# Changing a minibinder against coenzyme PQQ synthesis protein D

The target was coenzyme PQQ synthesis protein D from Nitrospirota.

Target sequence: MAADDFIVTLSNQEACMSHAVQVSKEDLMSLSLLVPKQRQDVHSTMLDWESVVLNLSTGRYYTLNPVGALIWNQCQGDRSLAEILESVCREFDVPADQAHRDLMELMRHLEEEGLLHIERR

Starting binder: PPPRSIYDIYPPITLIRATRGASITTIVMDFFMAIMKRMAKRAKGEGDYKKKKKLLKKYMKKFYKLYEELLEVIKKR

Here is the predicted structure of the unmutated complex.
Amino acid sequence: MAADDFIVTLSNQEACMSHAVQVSKEDLMSLSLLVPKQRQDVHSTMLDWESVVLNLSTGRYYTLNPVGALIWNQCQGDRSLAEILESVCREFDVPADQAHRDLMELMRHLEEEGLLHIERR
Amino acid sequence: PPPRSIYDIYPPITLIRATRGASITTIVMDFFMAIMKRMAKRAKGEGDYKKKKKLLKKYMKKFYKLYEELLEVIKKR
């Protein structure tokens, strides 16, 4: 019996459910424990689809492109990275595994620049 | 509709400037100048007068909100 053919058939039926299906259950559970929050000395505003962000502590300021601005606006300490990932997959036509990698890279960069901190629960 | 350039052209975050060793007032003023420059560039690119006026009104509203926020922060320090 071709077990790989059976698994591929079932995966194709489930691949139409959501972008989050392409991210492992362990990864989604880990993301649900991570809550990003903009630091208090960081200030920003959205101009159309991008944001301009100032870090008063370092004197650096940045632009965020549309996906970065969408993510940034949700970093309020009131939702997890899993919830933010789902919102990205809803708003943009992007594979969930790519959105997951890009989200984590952005979180790493934003934290490295002192723009937010990630609280663990 | 979602923007189409999210993953294929630019990184999501780009450093504009690092203003080291400056006072908080200088840092904030430099940031406002950068925002005003971006607003002006976008308004200049809008050829329709009525759309340009609407765009500038939207930008000034966002600018004043940010200005009040940063003025409050400066007062606390």
């Amino acid at each position: 019996m071709a077990a790989d053919d059976f698994i591929v058939t079932l995966s194709n039926q489930e691949a139409c459910m959501s972008h989050a299906v392409q991210v492992s259950k362990e990864d989604l559970m880990s993301l649900s424990l991570l809550v990003p929050k903009q630091r208090q000395d960081v200030h920003s505003t959205m101009l159309d689809w991008e944001s301009v962000v100032l870090n008063l502590s370092t004197g650096r300021y940045y632009t965020l492109n549309p996906v970065g601005a969408l993510i940034w606006n949700q970093c309020q300490g009131d939702r997890s990275l899993a919830e933010i990932l789902e919102s990205v997959c809803r708003e943009f036509d992007v594979p969930a595994d790519q959105a997951h990698r890009d989200l984590m890279e952005l979180m790493r960069h934003l934290e490295e620049e002192g723009l937010l901190h990630i609280e663990r629960r | 509709p979602p923007p189409r350039s999210i993953y294929d052209i630019y990184p999501p975050i780009t450093l504009i400037r690092a203003t080291r060793g400056a006072s908080i007032t200088t840092i904030v003023m430099d940031f406002f100048m950068a925002i005003m420059k971006r607003m002006a560039k976008r308004a200049k690119g809008e050829g329709d007068y009525k759309k340009k006026k609407k765009l500038l009104k939207k930008y000034m509203k966002k600018f004043y909100k940010l200005y009040e926020e940063l003025l409050e922060v400066i007062k606390k320090r």

All structures and outcomes here were computed, not measured.

## Round 1: leucine for Met39, aspartate for Glu69

Predicted affinity with leucine in place of the binder's Met39 and aspartate in place of Glu69 stood below that of the template, the best design so far. Leu39, in the first helix, kept methionine's contact with target Leu47. In the second helix, Glu69 had hydrogen-bonded to target His43, and the shorter aspartate lost touch, making it the likelier cause.

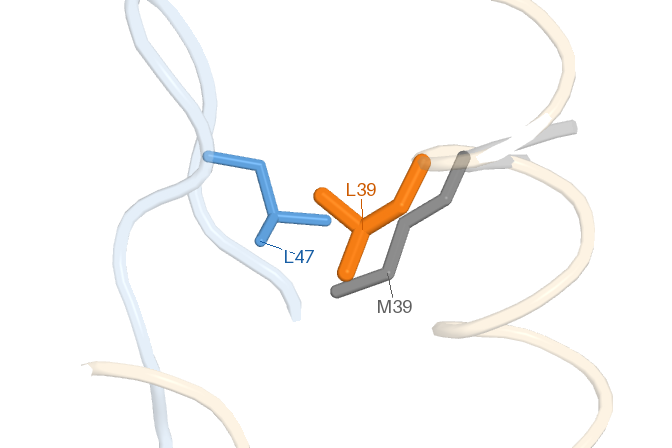
Leucine in place of Met39 beside target Leu47, with the old side chain gray, the new orange and the target blue. In every panel, a dashed line is a polar contact in that particular model; only those that persist from model to model count as bonds in the text.

## Round 2: valine for Ile6, glycine for Pro12

Valine in place of Ile6 and glycine in place of Pro12 yielded a binder predicted to match the template. These loop positions gave up packing against the target, Ile6 on Val67 and Phe92, and Pro12 on Leu106. Glycine kept the backbone hydrogen bond to target Asn65, which may have mattered more.

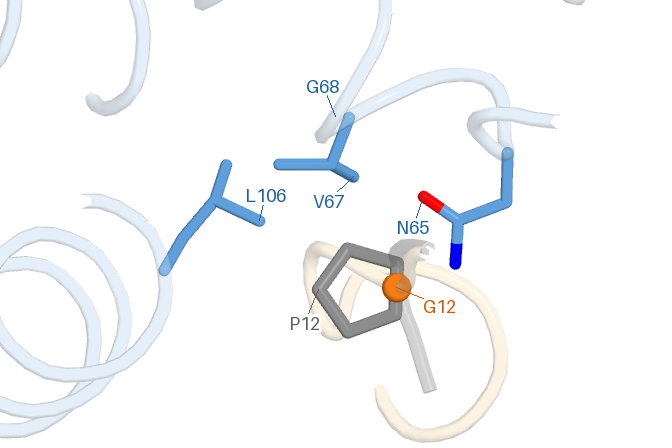
Glycine in place of Pro12, with target Asn65, Val67 and Leu106.

## Round 3: leucine for Tyr7 and Phe31

Once leucine was introduced in place of both Tyr7 and Phe31, the predicted interaction weakened sharply, and no reliable pose emerged. Tyr7 had touched target Asp102 from the loop. Phe31, in the first helix, had covered target Val52, Val53, Leu54 and Tyr61, a largely hydrophobic patch that leucine might fill poorly.

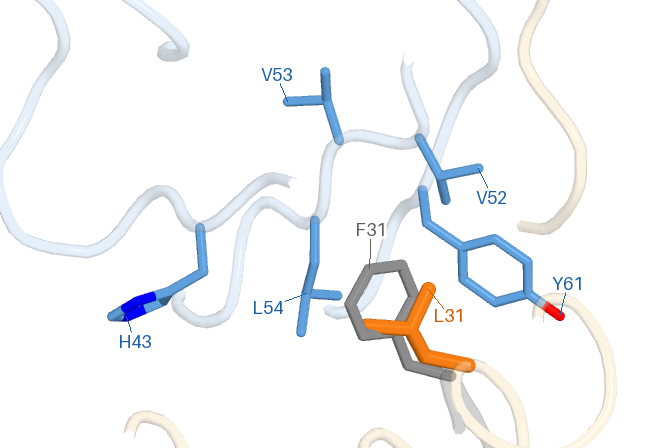
Leucine in place of Phe31, with target Val52, Val53, Leu54 and Tyr61.

## Round 4: histidine for Leu15

With histidine in place of Leu15, the binder was predicted to track the template closely. This strand position stopped packing against target Arg60 and Tyr62 but gained a backbone hydrogen bond to target Thr63. Leucine's packing therefore seemed replaceable.

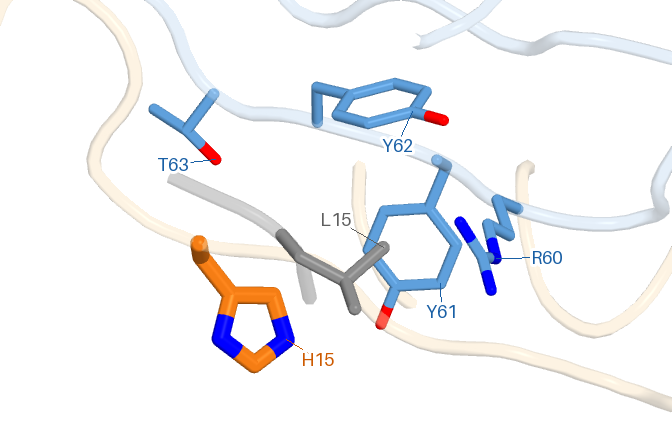
Histidine in place of Leu15, with target Arg60, Tyr62 and Thr63.

## Round 5: phenylalanine for Tyr59

Phenylalanine in place of Tyr59 strengthened predicted binding, and this design became the template. The ring, on the second helix, still lay against target Leu47 and Asp48. Yet the hydroxyl's hydrogen bond to Asp48 disappeared, as did binder Lys58's salt bridge to it, while binder Arg38 gained contact with target Thr63. These contacts did not clearly explain the gain; perhaps the hydroxyl had been costly to strip of water.

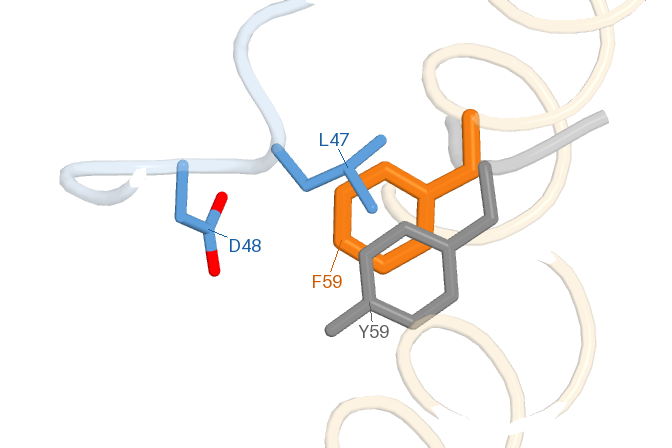
Phenylalanine in place of Tyr59, with target Leu47 and Asp48.

## Round 6: arginine for Leu15, tyrosine for Ile16

Computed affinity with arginine in place of Leu15 and tyrosine in place of Ile16 stood level with the template's. Arg15 formed a salt bridge with target Glu113 but approached the like-charged target Arg60. Tyr16 kept isoleucine's contacts along the target strand, while binder Arg17 and Asp30 each lost a hydrogen bond to target Tyr61. Gains and losses may have cancelled.

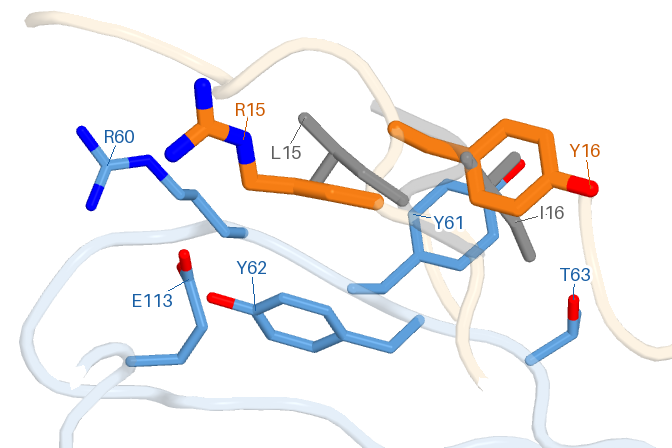
Arginine in place of Leu15 and tyrosine in place of Ile16, with target Arg60, Tyr61 and Glu113.

## Round 7: leucine for Tyr7 and Ile13

Leucine in place of both Tyr7 and Ile13 gave a binder modelled as equivalent to the template. Leu7 lost target Val67 and only grazed Asp102. On the strand, Leu13 kept target Tyr62, Leu64 and His109, trading Leu106 for Leu110 and Leu115, a similarly hydrophobic setting. Tolerance of Leu7 here pointed to the Phe31 change as round 3's problem.

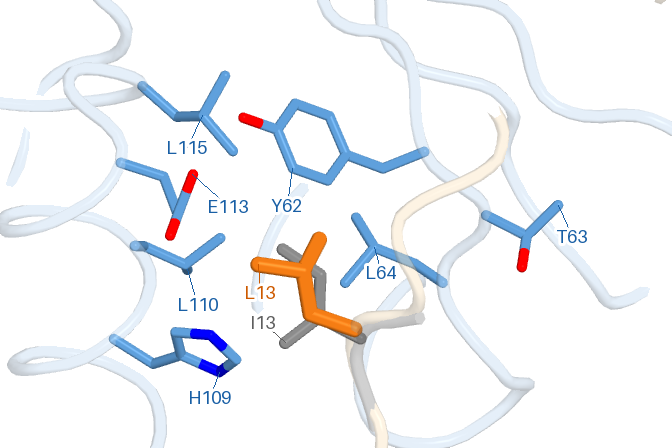
Leucine in place of Ile13, with target Tyr62, Leu64, Leu110 and Leu115.

## Round 8: arginine for Pro12, proline for Ile35

Once arginine went in place of Pro12 and proline in place of Ile35, the modelled interaction weakened greatly, leaving no trustworthy pose. Pro12 had sat against target Asn65 and Leu106, and Ile35 against target Val52. Proline lacks the amide hydrogen needed within a helix, so Pro35 was a plausible cause, though Arg12 could have contributed.

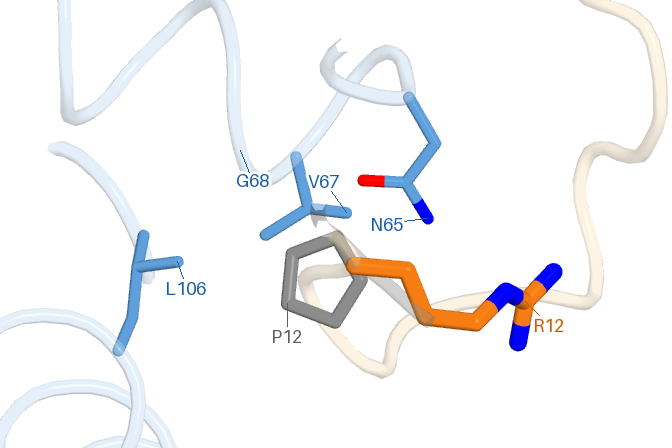
Arginine in place of Pro12, with target Asn65, Val67 and Leu106.

## Round 9: arginine for Lys51

With arginine in place of Lys51, the binder was expected to perform much like the template. Neither side chain at this second-helix position made lasting contact with the target, and the charge was unchanged.

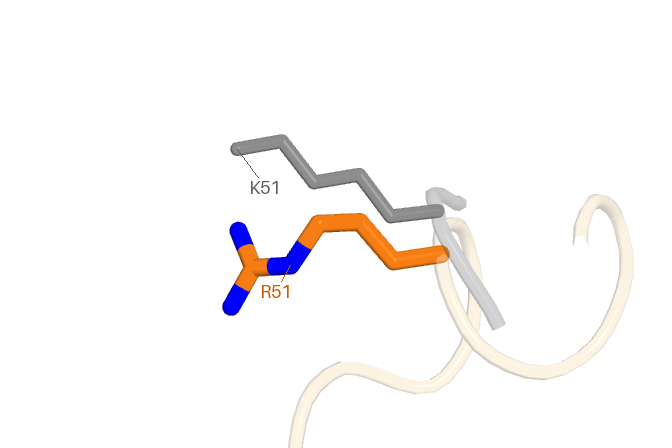
Arginine in place of Lys51, with no target residue near enough to draw.

## Round 10: arginine for Ala18, phenylalanine for Leu66

Arginine in place of Ala18 and phenylalanine in place of Leu66 weakened predicted binding considerably. Arg18 put a positive charge in the loop beside target Arg60. On the second helix, Phe66 spread beyond leucine's contact with target Thr45 to Ser44 and His43, while binder Glu69 lost hold of His43. Repulsion, crowding or both could have been responsible.

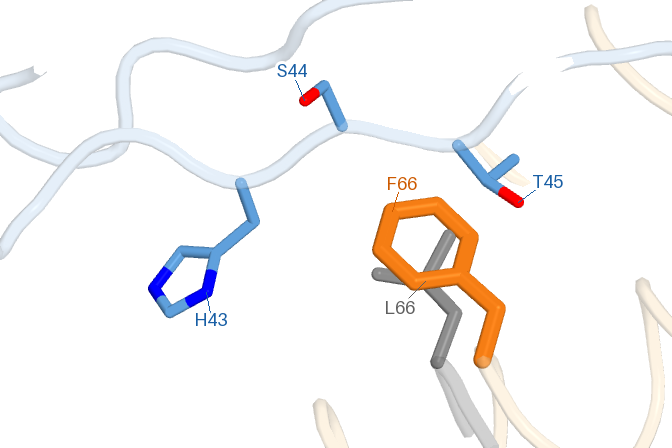
Phenylalanine in place of Leu66, with target His43, Ser44 and Thr45.

## Round 11: isoleucine for Leu15, aspartate for Glu69

Predicted affinity with isoleucine in place of Leu15 and aspartate in place of Glu69 fell below the template's. Ile15 kept target Tyr62 but lost Arg60, and Asp69 again failed to reach target His43. Both designs carrying Asp69 had now slipped, suggesting that glutamate's extra length mattered, although the change was never tested alone.

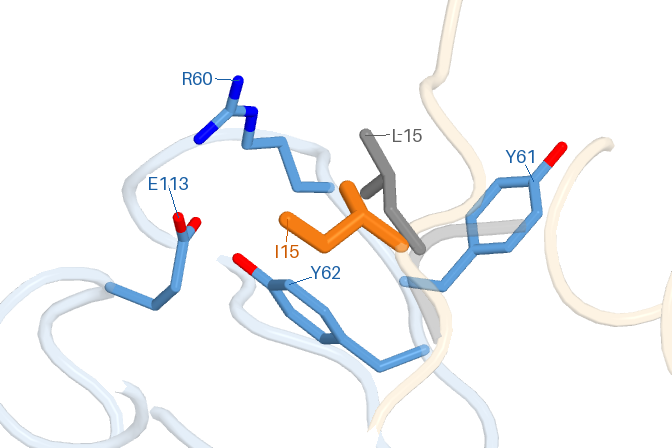
Isoleucine in place of Leu15, with target Arg60 and Tyr62.

## Round 12: asparagine for Phe31

Asparagine in place of Phe31 yielded a far looser binder in the prediction, with no dependable pose. This single change isolated the position's importance. A small polar amide presumably could not replace the ring's packing against target Val52, Val53, Leu54 and Tyr61.

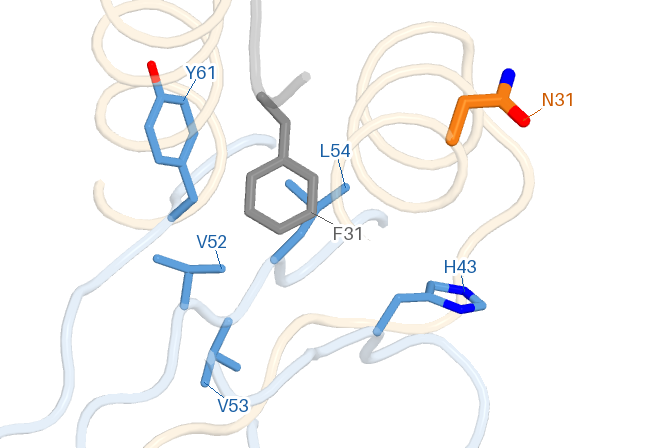
Asparagine in place of Phe31, laid onto the earlier pose, with target Val52, Val53, Leu54 and Tyr61.

## Round 13: valine for Phe31, leucine for Phe59

Once valine was introduced in place of Phe31 and leucine in place of Phe59, the computed interaction weakened markedly. The binder shifted, losing backbone hydrogen bonds to target Gly59 and Tyr61. Val31 touched only target Val52 and Thr63, while Leu59 lost target Leu47 and scarcely met Asp48. Hydrophobicity without the rings' bulk seemed insufficient, though their shares of the loss could not be separated.

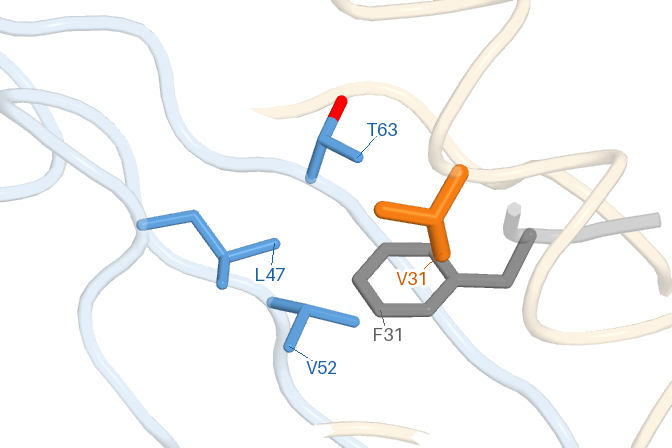
Valine in place of Phe31, the old binder laid onto the new pose, with target Leu47, Val52 and Thr63.

## Round 14: tyrosine for Ile16, proline for Ala18

With tyrosine in place of Ile16 and proline in place of Ala18, the design was predicted to outbind the template, and so replaced it. Tyr16 lost target Tyr62 but retained packing on Tyr61 and Thr63 and the backbone bond to Tyr61. Pro18 added target Gly59 to alanine's contact with Arg60, and may have stiffened the loop. Neither change could be credited alone. The gain came despite binder Arg17 and Thr19 losing backbone bonds, with Arg17 now near target Arg60.

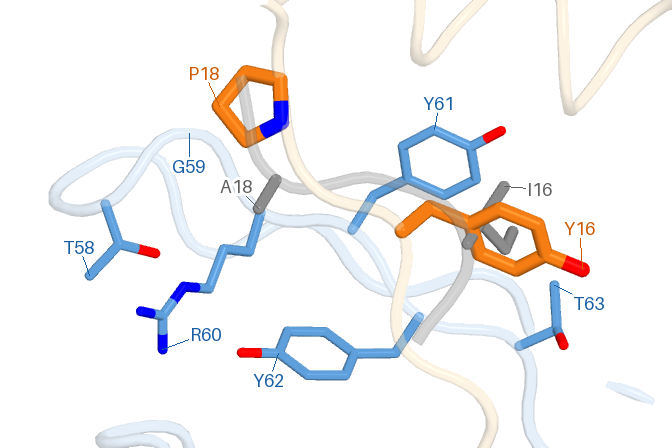
Tyrosine in place of Ile16 and proline in place of Ala18, with target Gly59, Arg60, Tyr61 and Thr63.

## Round 15: arginine for Leu15, isoleucine for Leu66

Arginine in place of Leu15 and isoleucine in place of Leu66 greatly weakened modelled binding. Arg15 again lay near both Glu113 and Arg60 of the target. Ile66 kept target Thr45 but lost Ser44, while binder Ile24 and Phe59 lost target Leu56 and Leu47, respectively. Because Arg15 had been tolerated in round 6, suspicion fell on isoleucine, whose branching near the backbone may have disturbed helix packing.

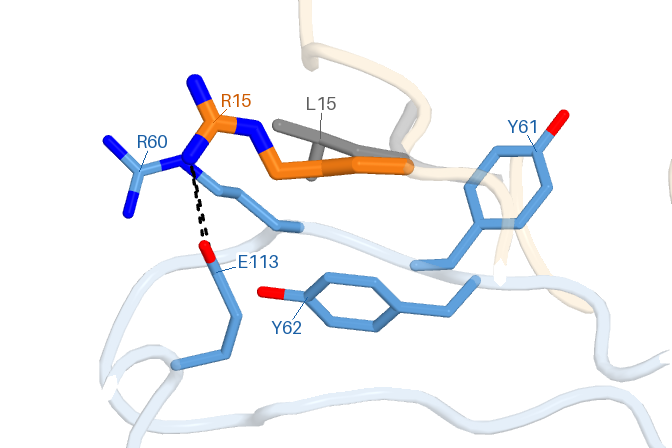
Arginine in place of Leu15, with target Arg60, Tyr62 and Glu113.

## Round 16: arginine for Leu15, aspartate for Arg17

Predicted affinity with arginine in place of Leu15 and aspartate in place of Arg17 stood above the template's, and both changes were kept. Arg15 preserved leucine's packing and bridged to target Glu113, though still close to target Arg60. Asp17 turned a like-charge encounter with Arg60 into a salt bridge. That reversal plausibly drove the gain, but it was not tested alone.

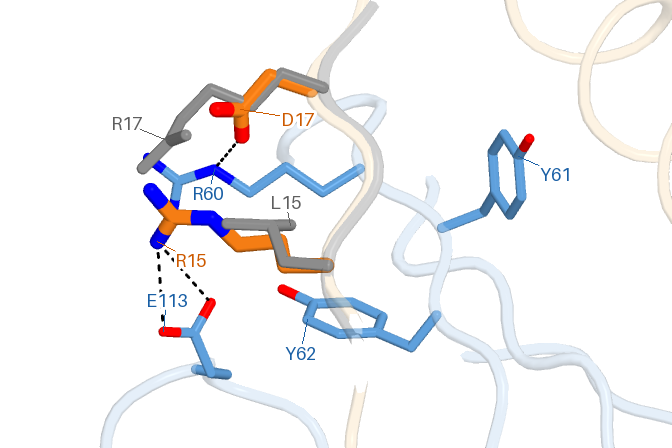
Arginine in place of Leu15 and aspartate in place of Arg17, with target Arg60, Tyr62 and Glu113.

## The final design

The round 16 design was the best overall, with a confidently modelled interface and predicted binding far stronger than at the start. It carried Arg15, Tyr16, Asp17, Pro18 and Phe59.

Final binder: PPPRSIYDIYPPITRYDPTRGASITTIVMDFFMAIMKRMAKRAKGEGDYKKKKKLLKKFMKKFYKLYEELLEVIKKR

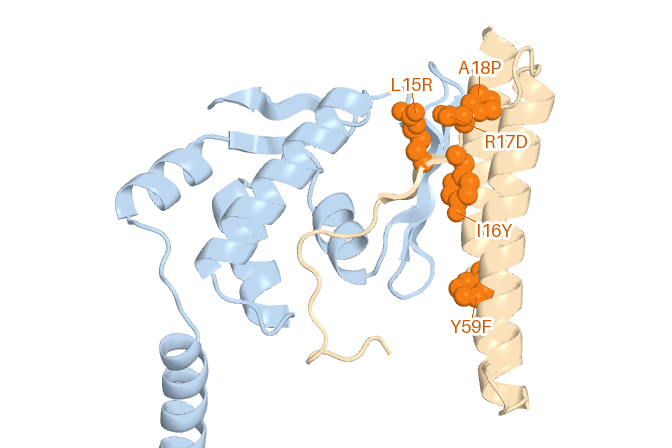
The final complex, with the target pale blue, the binder pale orange and the changed side chains as orange spheres.

## What this target wanted

The predictions favored phenylalanine at binder position 31, over target Val52, Val53 and Leu54, and at 59, against target Leu47 and Asp48. They also appeared to favor Leu66 beside target Ser44 and Thr45, and Glu69 reaching target His43.

Backbone hydrogen bonds from binder positions 12, 14 and 16 held the strand against the target, with isoleucine or leucine at 13 supplying hydrophobic packing. Tyr16 with Pro18 was favored, as was Arg15 with Asp17, which offered opposite charges to target Glu113 and Arg60.

The predictions argued most clearly against smaller or polar residues at binder position 31. Paired changes also cast doubt on proline within the first helix, phenylalanine or isoleucine at 66, a shorter acid at 69, and positive charge near target Arg60 without an acidic partner.